Target, a polymer-forming cytoskeletal protein from Spirochaeta thermophila: MDILSVVGVPQPAHRIGPEARVTGTLRVKEPLVIEGRFEGRIEGGSVVAVASGAMVRADIVADAVVIAGRVEGDVEASSKVYLFSGCEMYGSIRTARISIADDAVFEGSCEMLRAPDEIDIFAYTVDQLRYSLKKVK

Starting minibinder: GITIDLLDVLLEVRRRVRERVDRYRPNSTVRDPFRFRLVYESASGRLRATVDVEFDAIARLDARRRVVRFRQRGFRARIGVWYSRSGRRHQ

This is the structural model for those sequences.
Amino acid sequence: MDILSVVGVPQPAHRIGPEARVTGTLRVKEPLVIEGRFEGRIEGGSVVAVASGAMVRADIVADAVVIAGRVEGDVEASSKVYLFSGCEMYGSIRTARISIADDAVFEGSCEMLRAPDEIDIFAYTVDQLRYSLKKVK
Amino acid sequence: GITIDLLDVLLEVRRRVRERVDRYRPNSTVRDPFRFRLVYESASGRLRATVDVEFDAIARLDARRRVVRFRQRGFRARIGVWYSRSGRRHQ
Repeated sequence: MDILSVVGVPQPAHRIGPEARVTGTLRVKEPLVIEGRFEGRIEGGSVVAVASGAMVRADIVADAVVIAGRVEGDVEASSKVYLFSGCEMYGSIRTARISIADDAVFEGSCEMLRAPDEIDIFAYTVDQLRYSLKKVK
Repeated sequence: GITIDLLDVLLEVRRRVRERVDRYRPNSTVRDPFRFRLVYESASGRLRATVDVEFDAIARLDARRRVVRFRQRGFRARIGVWYSRSGRRHQ
């Protein structure tokens, strides 16, 4: 399965290839696929995908995170996290939506992103609730 | 697999809270703690998740509406994930 198809991205703008070994803080606004080894911190602007066979020891912040390989660290995705079959995730996840395959390995905690400080749960329509949740960090 | 979405959690919270809010006095402001658990199970039965929801509600009620607000430190939705290996239970 194409790990970017679940987030509607036809091709990555950036790729860390399978033989690469990168350490540091990576800041990218465009979709990123990691096929090799990365250690440090990733501050993504859209999608960060960790391919099968990749090893990432990092904290990851992005709009969406797709994990098919191994991740050790904390993941914060403002919209969604996908844990694909065969992935290994060790650490905490904070997101608004999580999809977990039956064969995914997840060891850690998961929290939904916090609601706004005040939300009128009865007065808002579904669309109004959806909009207000997109603004929560 | 299982998919859990915060919007769907909040909508279920709204459904469950409606019955409890009926106990509030009209034209009052009430602080009321809530705790409940949502349970999700994959179609295969191999994956089970729970969402433990905890929040302090501040409700203001008048004749025309019910208002329940979450405070930042009073709302928390935590997900626990369990994997079932029915052939590996051993107990």

The site includes the target's strands around Ile98 and Met112, a loop bearing Ile121 and Phe122, and a helix containing Val126 and Leu133. The binder pairs its first and fifth strands with the target's strands and lays its first helix against the loop and helix. Residues numbered 96 or higher here belong to the target, and the rest to the binder.

All structures and outcomes described here come from computation, not from experiment.

## Design 1

What does Q72M+R76E do to the starting binder, the first parent?

Prediction: Computed binding goes up. On the fifth strand, Arg76 sits near the target's Arg114, so replacing it plausibly relieves repulsion, although Glu76 finds no lasting partner. On the fourth, Met72 mostly gives up the glutamine's contact with Asp117, while Phe70 gains a backbone hydrogen bond to Asp120. Both edits pass into the new parent.

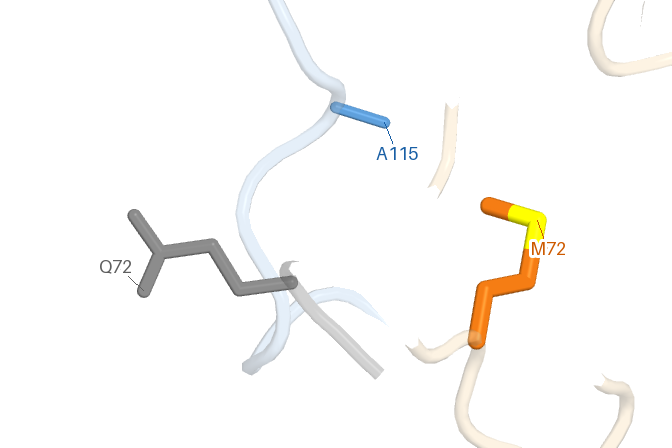
Q72M near target Ala115, with the old binder overlaid on the new pose, the old side chain gray, the new one orange and the target blue. Dashes in these pictures mark polar contacts in a single prediction; the discussion ignores those that don't recur across predictions.

## Design 2

How does the parent respond to L47A+Y83F?

Prediction: The predicted effect is negative, so the parent stays. Shortening Leu47 on the third strand removes its packing against Ile100. On the fifth, Phe83 touches more of the target but lacks the hydroxyl that bonds to the Ala104 backbone. Either loss could be responsible.

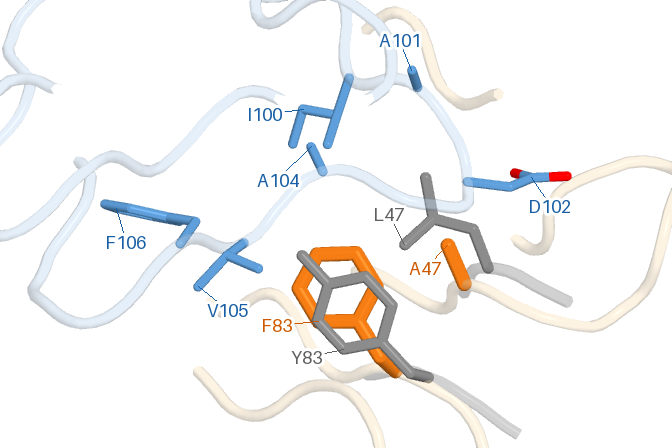
L47A+Y83F with target Ile100, Asp102, Ala104 and Phe106.

## Design 3

What follows from L7E+R69S?

Prediction: The pair is predicted to destabilize the complex and is dropped. The binder's helical Leu7 rests against Leu129, Arg130 and Leu133, whereas Glu7 holds no consistent contact. Arg69 only grazes Asp120 in the parent, so lost hydrophobic packing is the likelier cause.

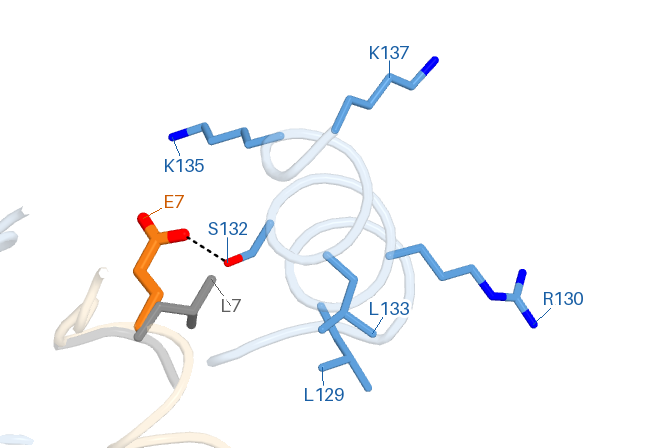
L7E beside target Leu129, Arg130 and Leu133.

## Design 4

How does L7V+R14Q+R71E+R78P compare with the parent?

Prediction: Computed binding is about level, and the parent stays. In the binder's helix, Val7 keeps only Arg130. Gln14 retains a hydrogen bond to the Ile121 backbone and contact with Phe122, but loses the bond to Tyr124. Strand positions 71 and 78 remain peripheral. New contacts, including a salt bridge from binder Asp5 to Arg130, may offset the losses.

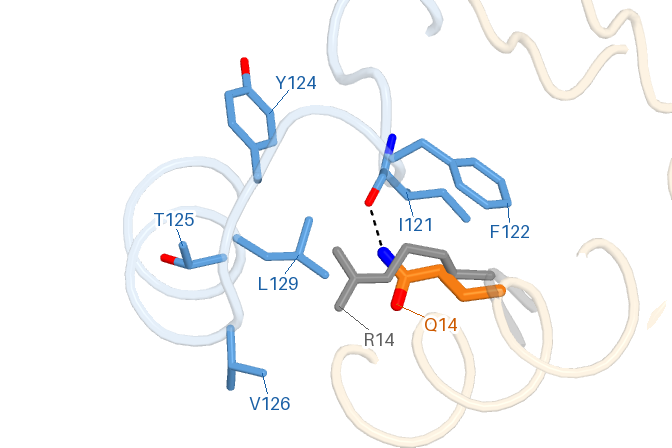
R14Q with target Ile121, Phe122 and Tyr124.

## Design 5

What is the effect of G1K+A77V?

Prediction: Computed binding goes down, and neither edit is kept. The terminal Lys1 preserves a backbone bond to Asp102, and Val77 pairs with and lies against Met112 just as alanine does. The contacts do not explain the decline.

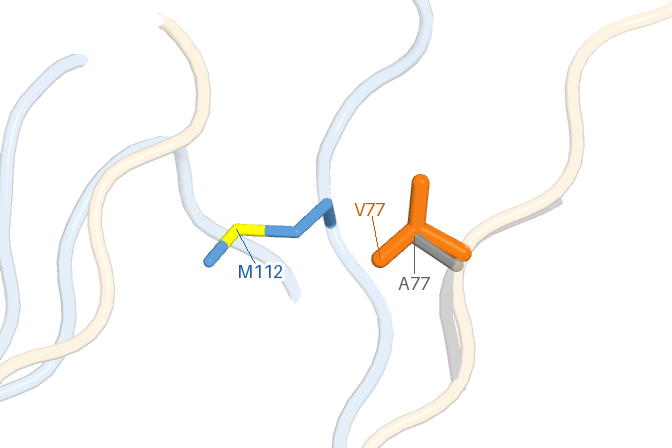
A77V beside target Met112.

## Design 6

What happens with R20A+G80D+W82F+Y83H?

Prediction: These edits are predicted to stabilize the complex, and this design becomes the parent. His83 gives up tyrosine's packing against Ala104 but keeps the hydrogen bond to its backbone, which Phe83 lacks in Design 2. The other three positions make no sustained target contact before or after, leaving the source of the gain unclear.

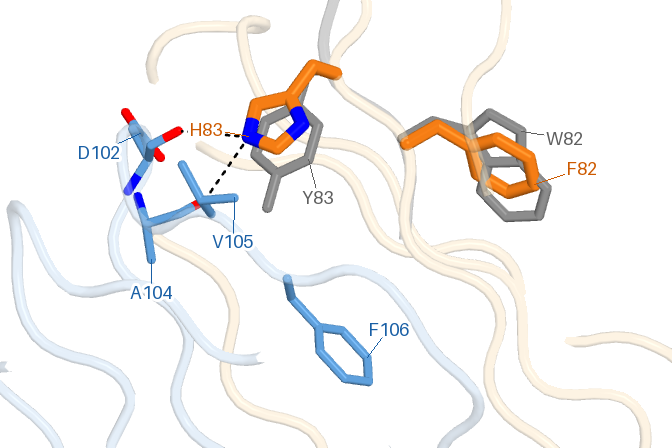
W82F+Y83H near target Asp102, Ala104, Val105 and Phe106.

## Design 7

Does V9I+E41P change computed binding?

Prediction: The predicted effect is neutral, so the parent stands. The longer Ile9 reaches from the binder's helix to Met112, while position 41 on the second strand stays out of the interface. An added contact need not improve a design.

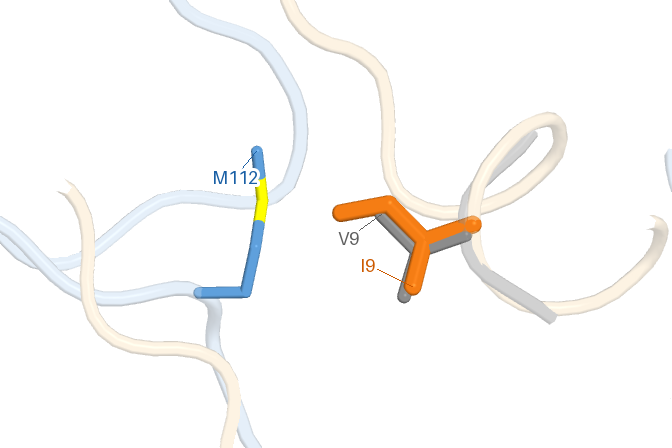
V9I next to target Met112.

## Design 8

Where does L7W+R14L+S42K+R69Y lead?

Prediction: Computed binding goes down sharply, and the edits are discarded. Leucine's side chain cannot replace Arg14's hydrogen bonds to the Ile121 and Tyr124 backbones. Trp7 retains only Leu133, Lys42 loses serine's bond to Asp102, and Tyr69 merely brushes Glu118. The binder also shifts, taking Val17 and Arg18 off Phe122. Several losses probably add up.

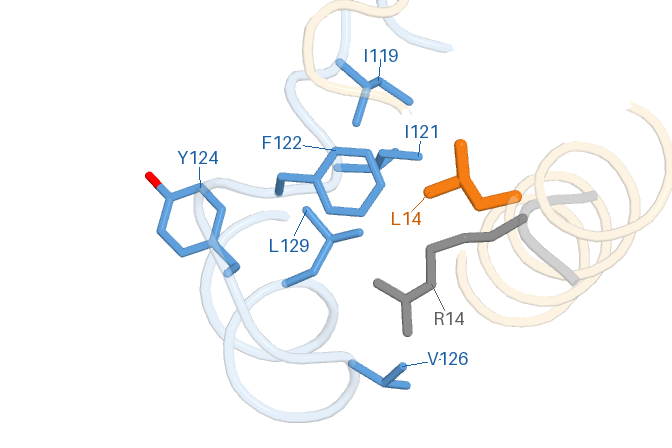
R14L with target Ile121, Phe122 and Tyr124.

## Design 9

What does F70M+A77F do?

Prediction: The predicted effect is strongly negative, and the parent remains. On the fourth strand, Met70 keeps Phe122 but loses Ile121 and the backbone bond to Asp120. Phe77 still pairs with Met112 and now reaches Pro116. Losing one ring may loosen the grip on the target's loop, and adding the other may crowd the paired strands.

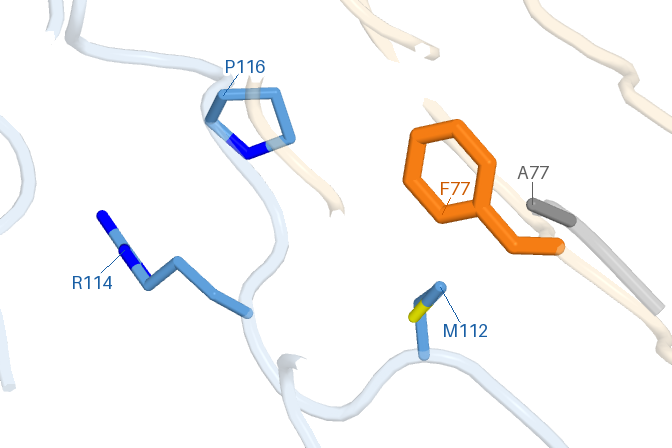
A77F near target Met112, Arg114 and Pro116.

## Design 10

How does I2M+L6M+S42Q+F75L fare?

Prediction: It is predicted to destabilize the complex greatly and is set aside. Both methionines preserve their backbone bonds, and Met6 adds contact with Leu133. In the binder's loops, Gln42 still bonds to Asp102 but nearby Ser44 stops doing so, and Leu75 largely loses phenylalanine's packing against Arg114. These losses may contribute, though they hardly explain so large a drop.

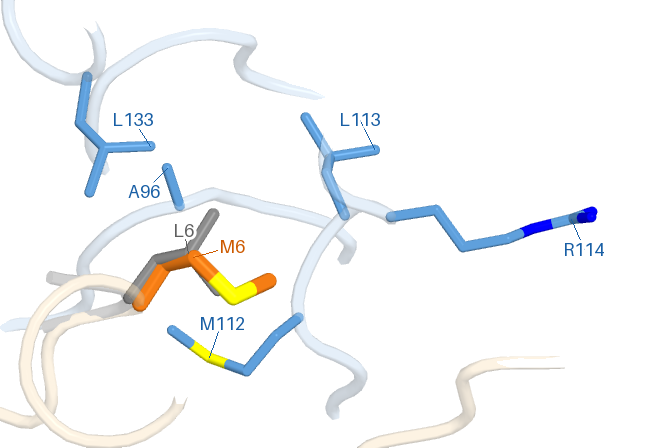
L6M among target Ala96, Met112 and Leu133.

## Design 11

What results from D5I+R14I+V17L+F75W?

Prediction: Computed binding falls steeply, leaving the parent in place. Ile5 cannot form the salt bridge to Arg97, and Ile14 loses the bonds to the Ile121 and Tyr124 backbones. Leu17 trades Phe122 for Ile121, while Trp75 trades Arg114 for Ala115. Nonpolar contact appears to be a poor substitute for the lost polar interactions.

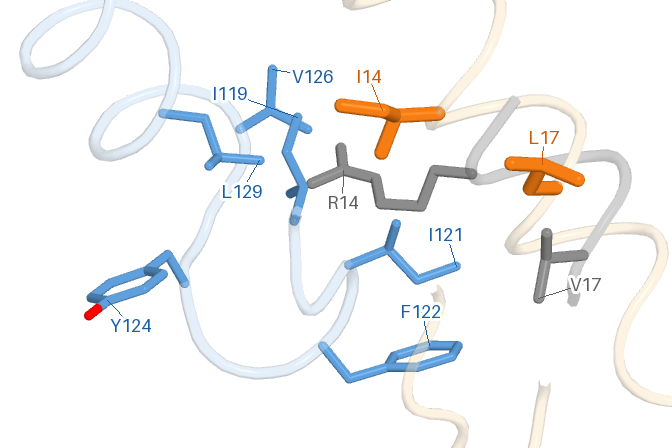
R14I+V17L with target Ile121, Phe122, Tyr124 and Leu129.

## Design 12

Which way, if any, does L11E+R46S move computed binding?

Prediction: Computed binding is essentially unchanged, and the edits are not retained. Helical Glu11 touches Val126 as leucine does, presumably through its methylene groups. In a binder loop, Ser46 replaces arginine's glancing contacts with a hydrogen bond to Asp102.

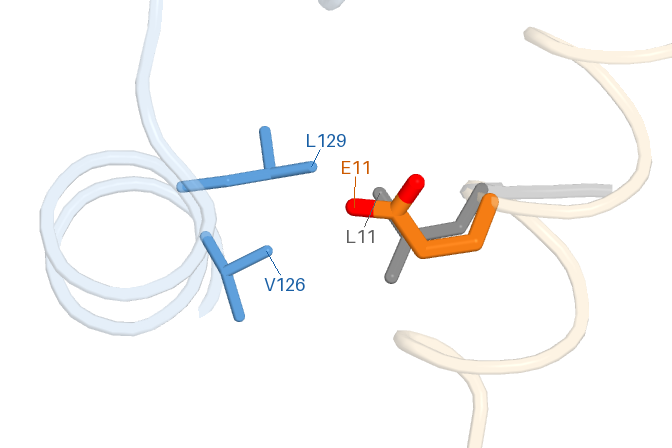
L11E beside target Val126 and Leu129.

## Design 13

What comes of I2T+D5T?

Prediction: This pair has a negative predicted effect and is dropped. Thr2 maintains the first strand's backbone pairing with Ile100. Thr5 still touches Arg97 but has no charge for a salt bridge. That loss, shared with Design 11, is a plausible cause, and a new bridge from binder Arg46 to Asp102 does not rescue the design.

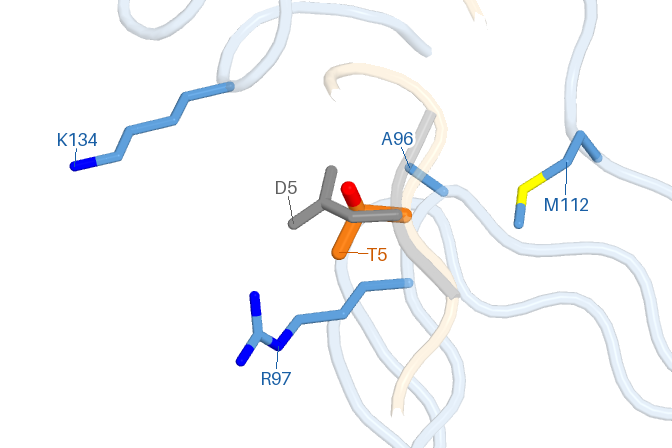
D5T near target Ala96 and Arg97.

## Design 14

How does the complex respond to R14M+R18F+R46H+F75E?

Prediction: Strong destabilization is predicted, so the parent stays. The edits replace Arg14 and Arg18, which meet the target's loop at Phe122, along with Phe75, which lies against Arg114, and the peripheral Arg46. The edited binder cannot be placed reliably, so its contacts are unknown.

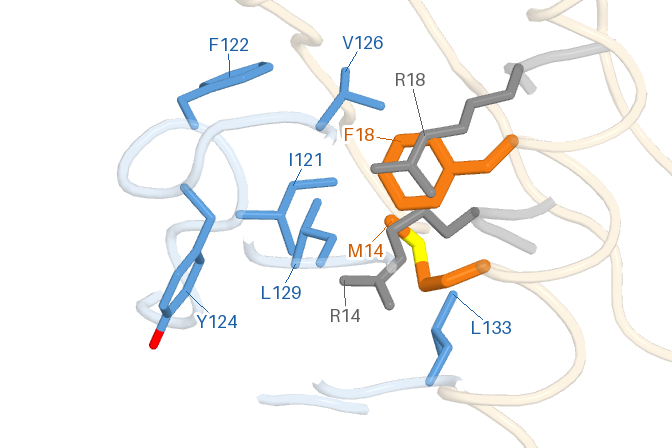
R14M+R18F with target Ile121, Phe122 and Tyr124.

## Design 15

What is the outcome of L6P+R73H?

Prediction: The predicted effect is positive, and both edits are carried forward. Pro6 loses leucine's backbone bond to Ala96 and its contact with Met112, nestling against Ala96, Arg97 and Leu133. Binder Val9 now covers Met112, and Met72 gains a backbone bond to Arg114. Proline often suits the start of a helix and may steady this one. Position 73 has no regular target contact either way, but could act indirectly.

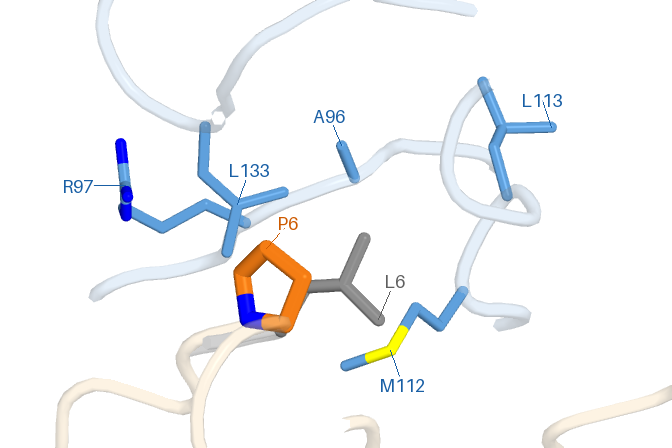
L6P among target Ala96, Arg97, Met112 and Leu133.

## Design 16

What does P6V+A20R+T50V+M72L bring?

Prediction: Computed binding goes down by a large margin, and the edits are rejected. Val6 restores the Ala96 bond and Met112 contact but leaves Arg97 and Leu133. Leu72 meets Ile121 and loses the bond to Arg114. Positions 20 and 50 stay off the interface. Binder Ile4, Val9 and Leu10 each lose packing, suggesting a poorer overall fit.

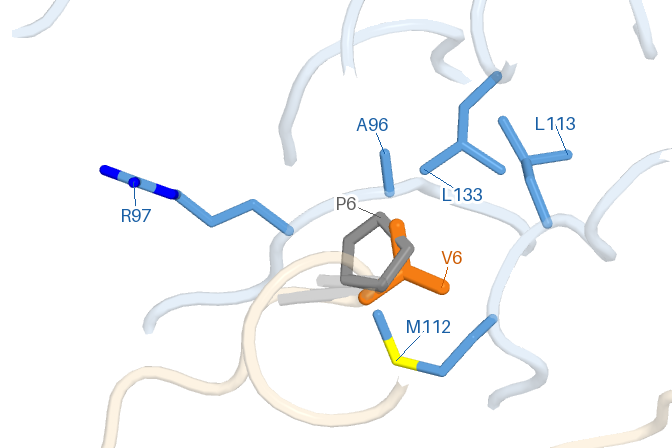
P6V with target Ala96, Arg97, Met112 and Leu133.

## The resulting binder

Design 15 is the best overall, with computed binding far above the start: GITIDPLDVLLEVRRRVREAVDRYRPNSTVRDPFRFRLVYESASGRLRATVDVEFDAIARLDARRRVVRFRMHGFEARIDVFHSRSGRRHQ

It carries L6P+R20A+Q72M+R73H+R76E+G80D+W82F+Y83H.

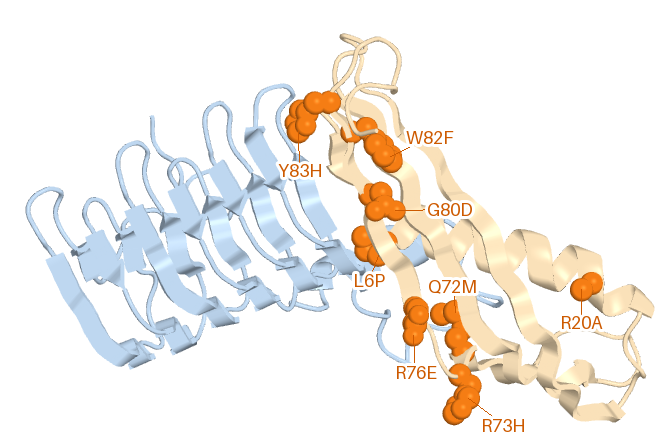
The final complex, with the target pale blue, the binder pale orange and side chains that differ from the start as orange spheres.

## What the target wants

The predictions favor a binder that pairs with the target's strands in two places: binder residues 2 and 4 with Ile100 and Ile98, and residues 77 and 79 with Met112 and Cys110. Hydrophobic side chains complete the fit, with Leu47 and Val81 on Ile100, Leu7 and Leu10 on the target's helix, and Val17 and Phe70 on Phe122.

Because the edits come in groups, preferences at single positions are inferences. The favored designs have an acid at 5 for Arg97, proline at 6, alanine at 77, and serines at 42 and 44 for Asp102. They also offer side chains that hydrogen-bond to the target's backbone: arginine at 14, where glutamine seems tolerated, and histidine or tyrosine at 83. Positions 11 and 46 appear permissive.

The predictions argue against nonpolar residues at 14, an acid or a bulky ring at 7, larger side chains at 77, trimming Leu47, replacing Phe70 or Phe75, and placing a positive charge at 76 beside the target's Arg114.